The target is the antibiotic biosynthesis monooxygenase from Rhodococcus.

Target sequence: MKYIRLNGRMTFEPKHFEEVAKICHINAEDARQHPGLLEYSFWANAAKDTIYIHEHYADNDALINHLNNMNSGAVTRLLELVTLGTMECAAEDCPETRAALEAFGSPVNYYTPLARR

Starting nanobody binder, numbered sequentially along its chain: EVQLLESGGGEVQPGGSLRLSCAASGFTISGSAMSWYRQAPGKQREWVSTITSGGTIYYAESVKGRFTISRDNAKNTLYLQMSSLRAEDTAVYYCAKLGLGPRRSGERRLYYWGQGTLVTVKP

This is the structural model for those sequences.
Amino acid sequence: MKYIRLNGRMTFEPKHFEEVAKICHINAEDARQHPGLLEYSFWANAAKDTIYIHEHYADNDALINHLNNMNSGAVTRLLELVTLGTMECAAEDCPETRAALEAFGSPVNYYTPLARR
Amino acid sequence: EVQLLESGGGEVQPGGSLRLSCAASGFTISGSAMSWYRQAPGKQREWVSTITSGGTIYYAESVKGRFTISRDNAKNTLYLQMSSLRAEDTAVYYCAKLGLGPRRSGERRLYYWGQGTLVTVKP
């Protein structure tokens, strides 16, 4: 089983919330077309200055496909508005996945399987 | 504009060696993760090796111990030293830049690819 789970946070000034939310909606809708993407969700806090990101991929190929098919204009604009926090990656160790996530530009903490029910 | 140009491919006998080069322009190679991929006729593209911007090196299991990735930052060039070559290594080899391209570029992508260089290992 080679599931990949990513969790992260984006922080931004509240005045940017509506534009950030619009980009999140676009990304979530586009991601419906990405095979093996099991969950891709954005969750806002009450202060509207932080969005929690939860991602779940069936395998490495699903993650790589998602990264390669993200909207480049939307990603560029998002990076102008937000600060990406450290992503938490729970997955089997995969060097190609590490390289791709590191290249995306946010720090990643990696965790490998210990126990699962 | 990101450009990658591979060279060094050719025909070699089993057990032989080749060194592939990838000349990069439009970005500084040391600031990016750089990878080699290969594609044999009729098969899907296969990841071979990556060197990260921090210098950490990864290999696919099928090439570990036989291939060495390296870079020369002064020449802005990526290398793949291949040894103990086997028929299964026959493929077009592609250099790839991982990471978003220049911020002011008209298009930013996670992967940028070269044109490829053919390696043929004789039976």

All structures and outcomes described here are computed predictions, plausible but untested by experiment.

What happens when the starting binder, which serves as the first reference, receives T50F/L98M/G99M? The variant ranks worse. In the reference, binder Thr50 in CDR2 rests against target Ala99, while in CDR3 Leu98 lies against target Ala103 and Gly99 just grazes it. The variant cannot be placed reliably on the target. Crowding against this helix is plausible, but no single substitution can be blamed.

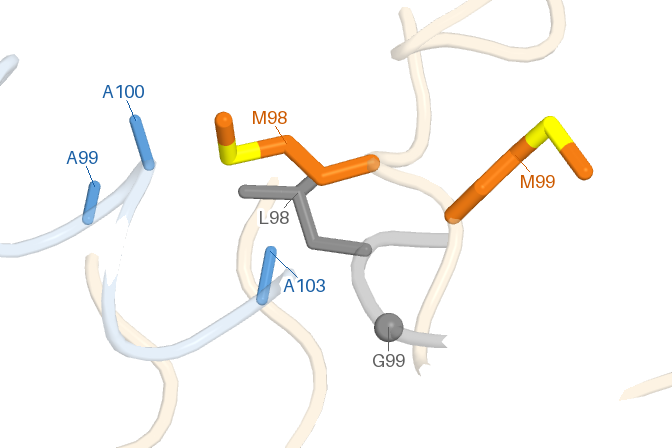
L98M and G99M near target Ala99, Ala100 and Ala103, with old side chains gray, new ones orange and target residues blue. These views use one predicted model apiece and draw its polar contacts as dashes; the description keeps to bonds found in a majority of the models.

How does L100M in the binder's CDR3 fare? It comes out behind in the prediction. Binder Leu100 only brushes target Val75, Leu79 and Phe104, yet with methionine the binding arrangement becomes uncertain. Such light contacts do not explain the loss.

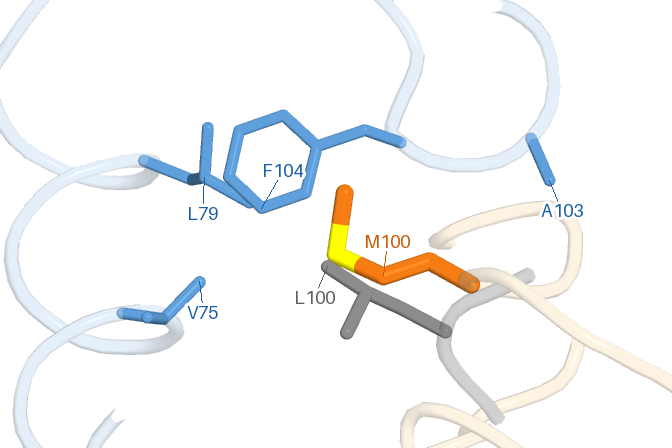
L100M laid onto the reference pose, with target Val75, Leu79, Ala103 and Phe104.

What does R108H do in the same loop? It ranks about the same, so the reference stays. Binder Arg108 uses its backbone to hydrogen-bond to target Ser72, whereas histidine bonds to that serine's backbone and rests against it. One modest interaction seems to replace another.

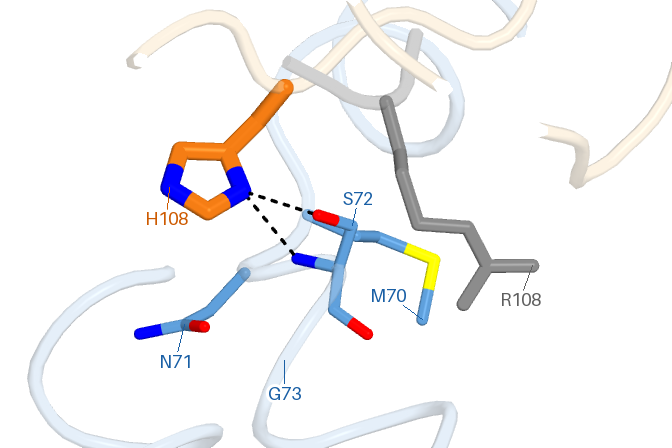
R108H with target Met70, Asn71, Ser72 and Gly73, the old binder laid onto the new pose.

Where does Y58K/G99R/L110F land? It ranks worse. In the reference, binder Tyr58 in CDR2 lies against target Pro95 and Arg98, binder Gly99 skims target Ala103, and binder Leu110 in CDR3 meets target Leu67. No dependable complex emerges for the variant. A lysine near the target's arginine could be repelled, or CDR3 could be too bulky, and this trial cannot separate the two.

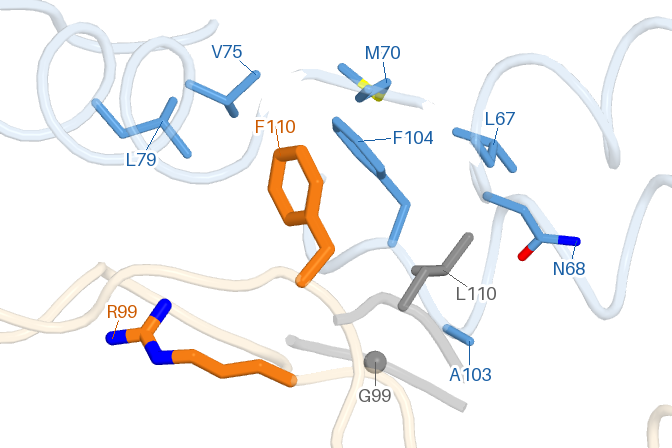
L110F and G99R with target Leu67, Asn68, Met70, Val75, Leu79, Ala103 and Phe104.

How does T52H/R108N/Y111S compare with the reference? This combination falls behind in the prediction. Beforehand, binder Thr52 in CDR2 lightly touches target Glu102, the backbone of binder Arg108 bonds to target Ser72, and binder Tyr111 in CDR3 leans on target Asn68. Serine offers much less packing surface than tyrosine, but the variant's placement is uncertain and any of the substitutions could be responsible.

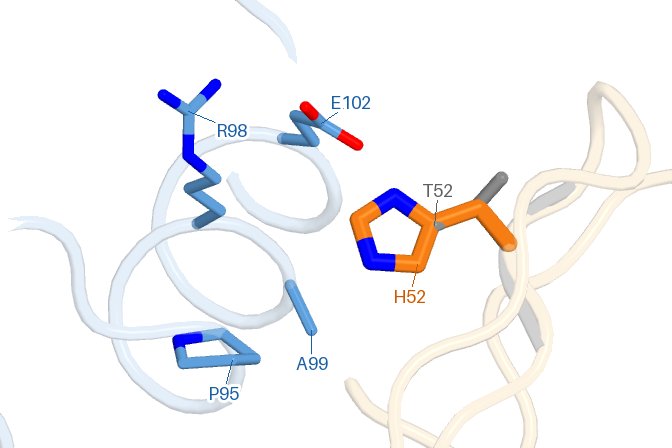
T52H laid onto the reference pose, with target Pro95, Arg98, Ala99 and Glu102.

What follows from Y58L alone? The design ranks worse and has no clear position on the target. Leucine is hydrophobic, but it probably cannot reproduce the broad, flat face that binder Tyr58 offers to target Pro95 and Arg98.

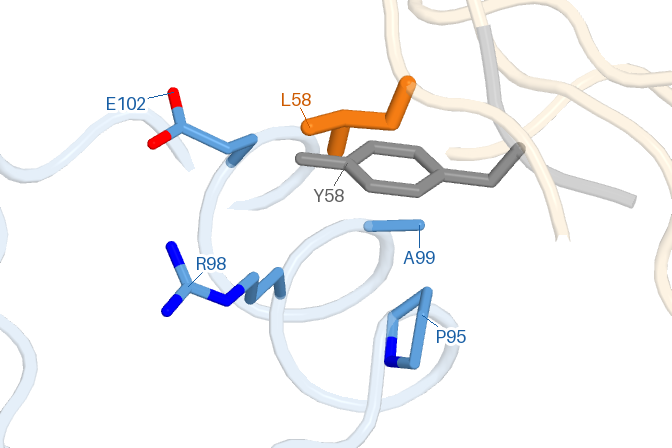
Y58L with target Pro95, Arg98, Ala99 and Glu102.

How does Y58Q/R108Q/L110F perform? The prediction puts it behind the reference. Binder Tyr58 originally covers target Pro95 and Arg98, binder Arg108 bonds to target Ser72, and binder Leu110 meets target Leu67. The replacements have no reliable contacts. Losing the tyrosine is a reasonable suspect, given Y58L, though it is not isolated here.

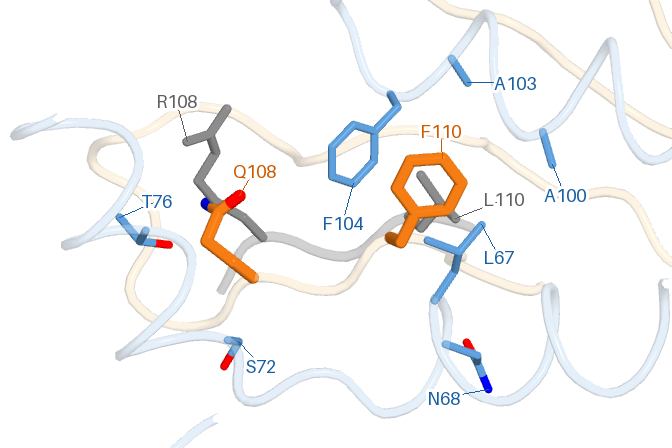
L110F and R108Q with target Leu67, Asn68, Ser72, Thr76, Ala100, Ala103 and Phe104.

What is the effect of T50L? It comes out behind in the prediction. Binder Thr50 sits against target Ala99, and the leucine variant yields no trustworthy contacts. Since the earlier combination with phenylalanine here also loses ground, the space may suit only a small side chain.

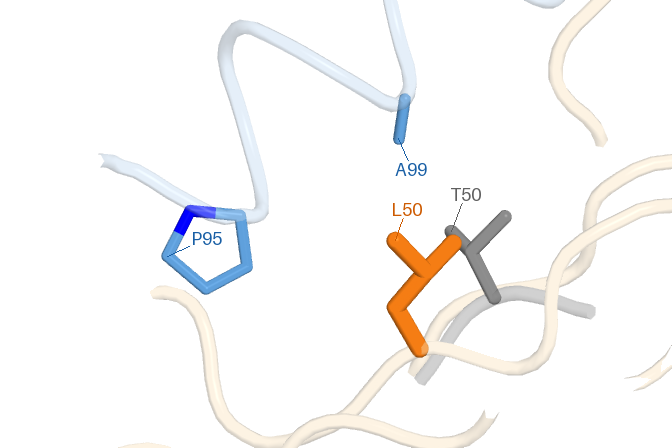
T50L with target Pro95 and Ala99.

How does the binder respond to Y58H? It ranks worse, with its orientation unresolved. Histidine keeps an aromatic ring where binder Tyr58 meets target Pro95 and Arg98, but that ring is smaller and more polar. Aromatic character alone appears insufficient.

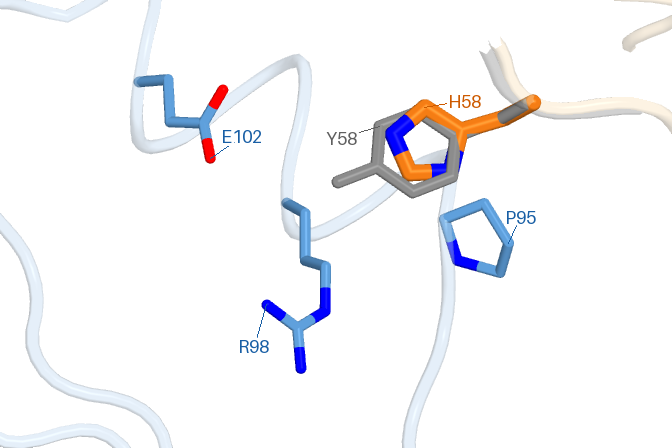
Y58H laid onto the reference pose, with target Pro95, Arg98 and Glu102.

What comes of L110P? The variant ranks worse. Binder Leu110 lies against target Leu67, and with proline no convincing complex forms. Proline shortens the hydrophobic reach, restricts the backbone and removes its amide hydrogen, any of which might disturb CDR3.

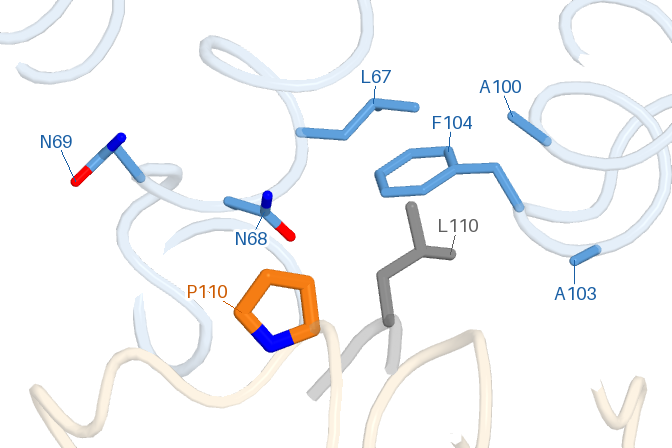
L110P with target Leu67, Asn68, Asn69, Ala100, Ala103 and Phe104.

Where does S53P/T56N/Y111R stand? It comes out far ahead in the prediction and becomes the reference. In CDR2, binder Ser53 and Thr56 have no lasting target contacts, whereas Pro53 brushes target Glu102 and Ala103 and binder Asn56 hydrogen-bonds to target Glu102. Binder Arg111 keeps the tyrosine's packing against target Asn68 and adds a hydrogen bond to it.

Elsewhere, binder Thr52 settles against target Glu102 and binder Leu110 against target Met70, while binder framework Tyr37 loses its hydrogen bond to target Glu96. New polar anchors in two loops may explain the gain, although the credit cannot be divided among the substitutions.

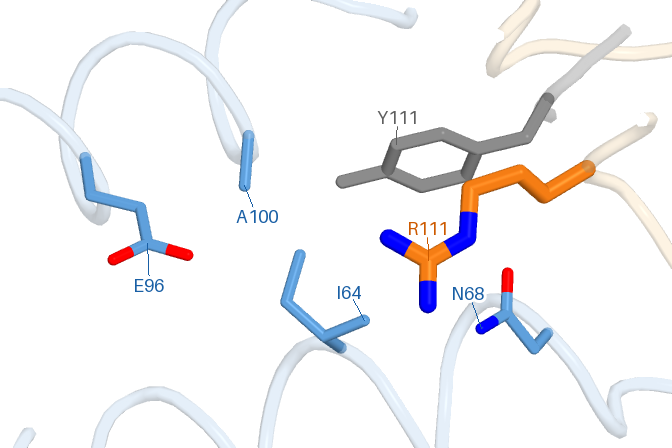
Y111R with target Ile64, Asn68, Glu96 and Ala100.

What does T52F/P53I/L110H do to this new reference? It ranks far worse. Binder Thr52 and Pro53 lie by target Glu102, and binder Leu110 rests on target Met70 and Ser72, but the variant has no settled placement. Extra bulk in CDR2 or a polar ring replacing the CDR3 leucine could each contribute.

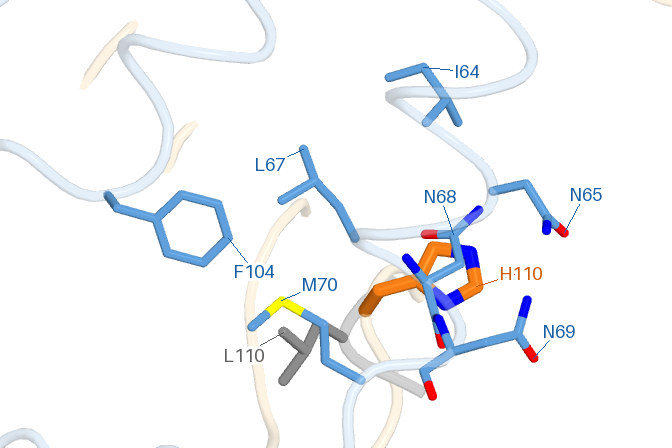
L110H laid onto the reference pose, with target Ile64, Asn65, Leu67, Asn68, Asn69, Met70 and Phe104.

How does Y58E fare? It falls far behind in the prediction. Binder Tyr58 now spans target Pro95, Arg98, Ala99 and Glu102 and hydrogen-bonds to the last of these. Glutamate leaves the complex uncertain, probably because it removes the ring and brings negative charge near target Glu102.

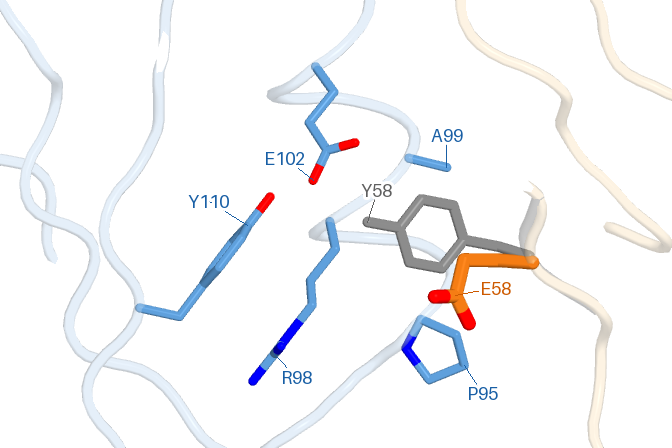
Y58E laid onto the reference pose, with target Pro95, Arg98, Ala99, Glu102 and Tyr110.

What happens with T52K? The design ranks far worse. Binder Thr52 sits against target Glu102, and although lysine could in principle pair with that glutamate, no reliable arrangement appears. A compact fit may matter more here than complementary charge.

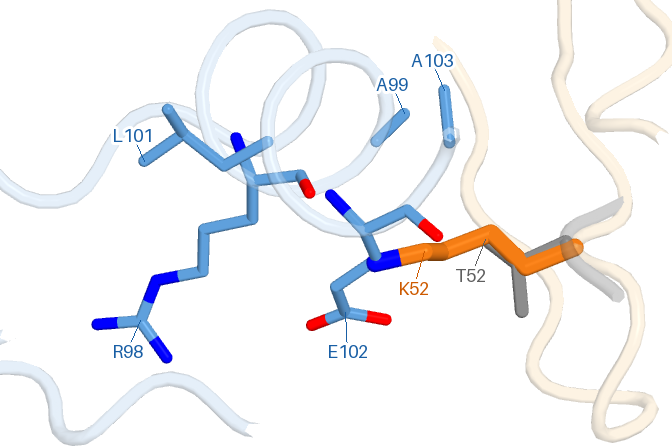
T52K laid onto the reference pose, with target Arg98, Ala99, Leu101, Glu102 and Ala103.

How does R109G in CDR3 compare? It ranks better and is carried forward as the reference. Binder Arg109 only skims target Asn68 and Met70, whereas glycine forms a backbone-to-backbone hydrogen bond with Met70. Binder Arg108 also gains a bond to the backbone of target Asn69, and the backbones of binder Leu110 and target Leu67 pair up. Glycine's small size and flexibility probably let CDR3 lie closer along the target's main chain.

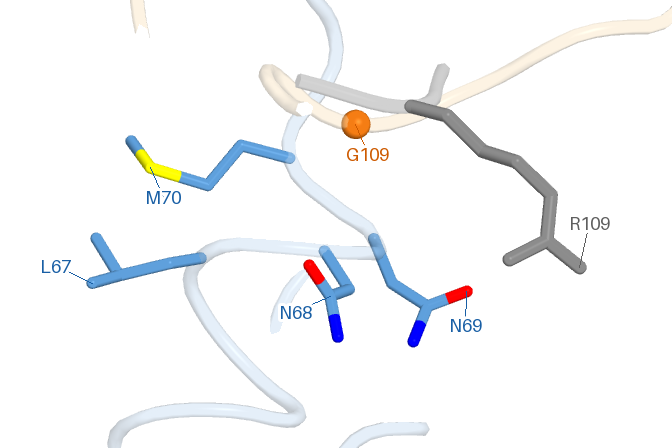
R109G with target Leu67, Asn68, Asn69 and Met70.

What is the effect of L98V? It comes out about level in the prediction and is not kept. Binder Leu98 touches target Ala100 and Ala103, while the shorter valine reaches only Ala103. The contact with target Ala100 therefore seems dispensable.

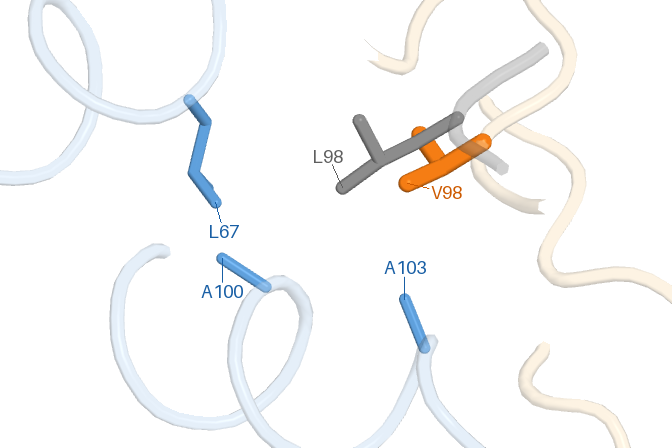
L98V with target Leu67, Ala100 and Ala103.

Where does T52D land? It comes out far behind in the prediction. The packing of binder Thr52 against target Glu102 gives way to an unresolved complex. Repulsion between two acids is plausible, but lysine also does badly, suggesting that this position tolerates neither charge.

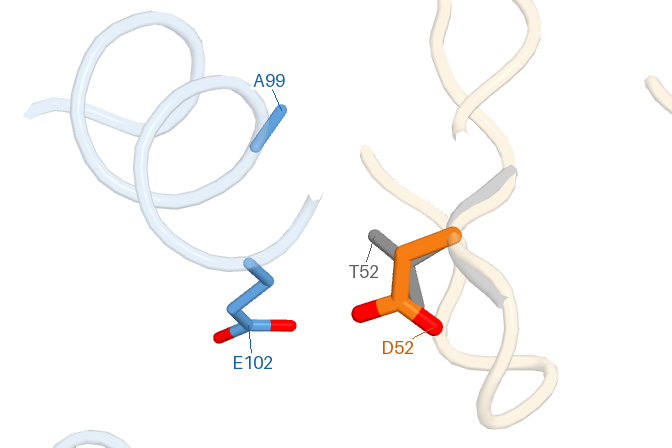
T52D laid onto the reference pose, with target Ala99 and Glu102.

What follows from Y58W/L98F/L110V? The combination ranks far worse. Binder Trp58 covers the same target residues as the tyrosine but lacks its hydrogen bond to target Glu102. Binder Phe98 keeps target Ala103 and exchanges Ala100 for Leu67 and Phe104. Binder Val110 rests on target Leu67, giving up the leucine's backbone bond to it and its packing against target Met70, Ser72 and Phe104.

The backbone of binder Gly109 gains a bond to target Ser72, and binder Pro53 loses its packing against target Ala103. The losses at binder positions 58 and 110 look costly, but this trial alone cannot assign the blame.

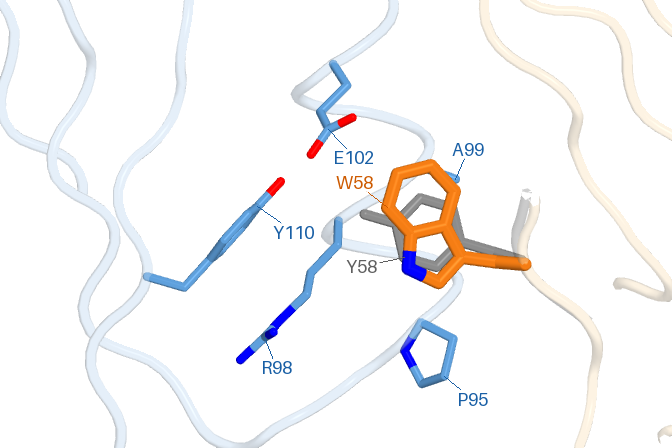
Y58W with target Pro95, Arg98, Ala99, Glu102 and Tyr110.

How does L98F perform alone? It comes out ahead in the prediction and becomes the reference. Where binder Leu98 meets target Ala100 and Ala103, phenylalanine meets Ala103 and Phe104, and its larger ring plausibly fills this hydrophobic patch better. Nearby, binder Arg103 gains packing against target Ser72 and binder Leu110 against target Val75. Binder Pro53 eases away from target Ala103, and binder Leu100 from target Val75 and Thr76. The previous trial's drop thus probably stems from Y58W, L110V or the way the substitutions combine.

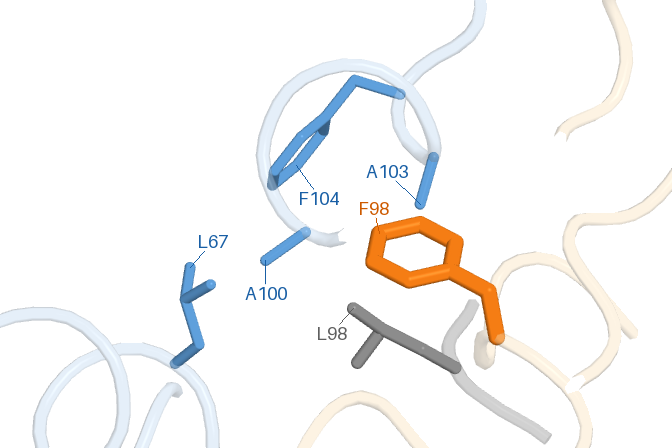
L98F with target Leu67, Ala100, Ala103 and Phe104.

The best design overall carries S53P/T56N/L98F/R109G/Y111R. It ranks far better than the start, and its interface is predicted with confidence.

Final sequence: EVQLLESGGGEVQPGGSLRLSCAASGFTISGSAMSWYRQAPGKQREWVSTITPGGNIYYAESVKGRFTISRDNAKNTLYLQMSSLRAEDTAVYYCAKFGLGPRRSGERGLRYWGQGTLVTVKP

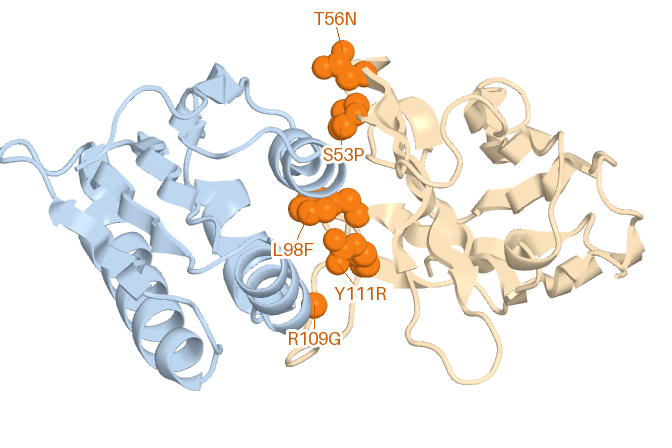
The whole final complex, with the target pale blue, the binder pale orange and the side chains that differ from the start as orange spheres.

The predictions favor a binder that holds two parts of this target. Along the target helix from Pro95 to Phe104, binder Tyr58 supplies both a broad ring and a hydrogen bond to target Glu102, while framework Trp47 covers target Pro95 and Glu96. Small, uncharged threonines suit binder positions 50 and 52, and phenylalanine at binder position 98 suits target Ala103 and Phe104. Binder Pro53, Asn56 and Arg111 are favored as a set, with the latter two hydrogen-bonding to target Glu102 and Asn68 respectively.

Along the target stretch from Leu67 to Ser72, the predictions favor close backbone pairing through glycine at binder position 109, with binder Leu110 reaching target Val75 and Phe104. Leucine is also preferred over methionine at binder position 100, beside target Leu79. On the binder, they disfavor replacing Tyr58, adding bulk at position 50, placing either charge at position 52 and putting proline at position 110.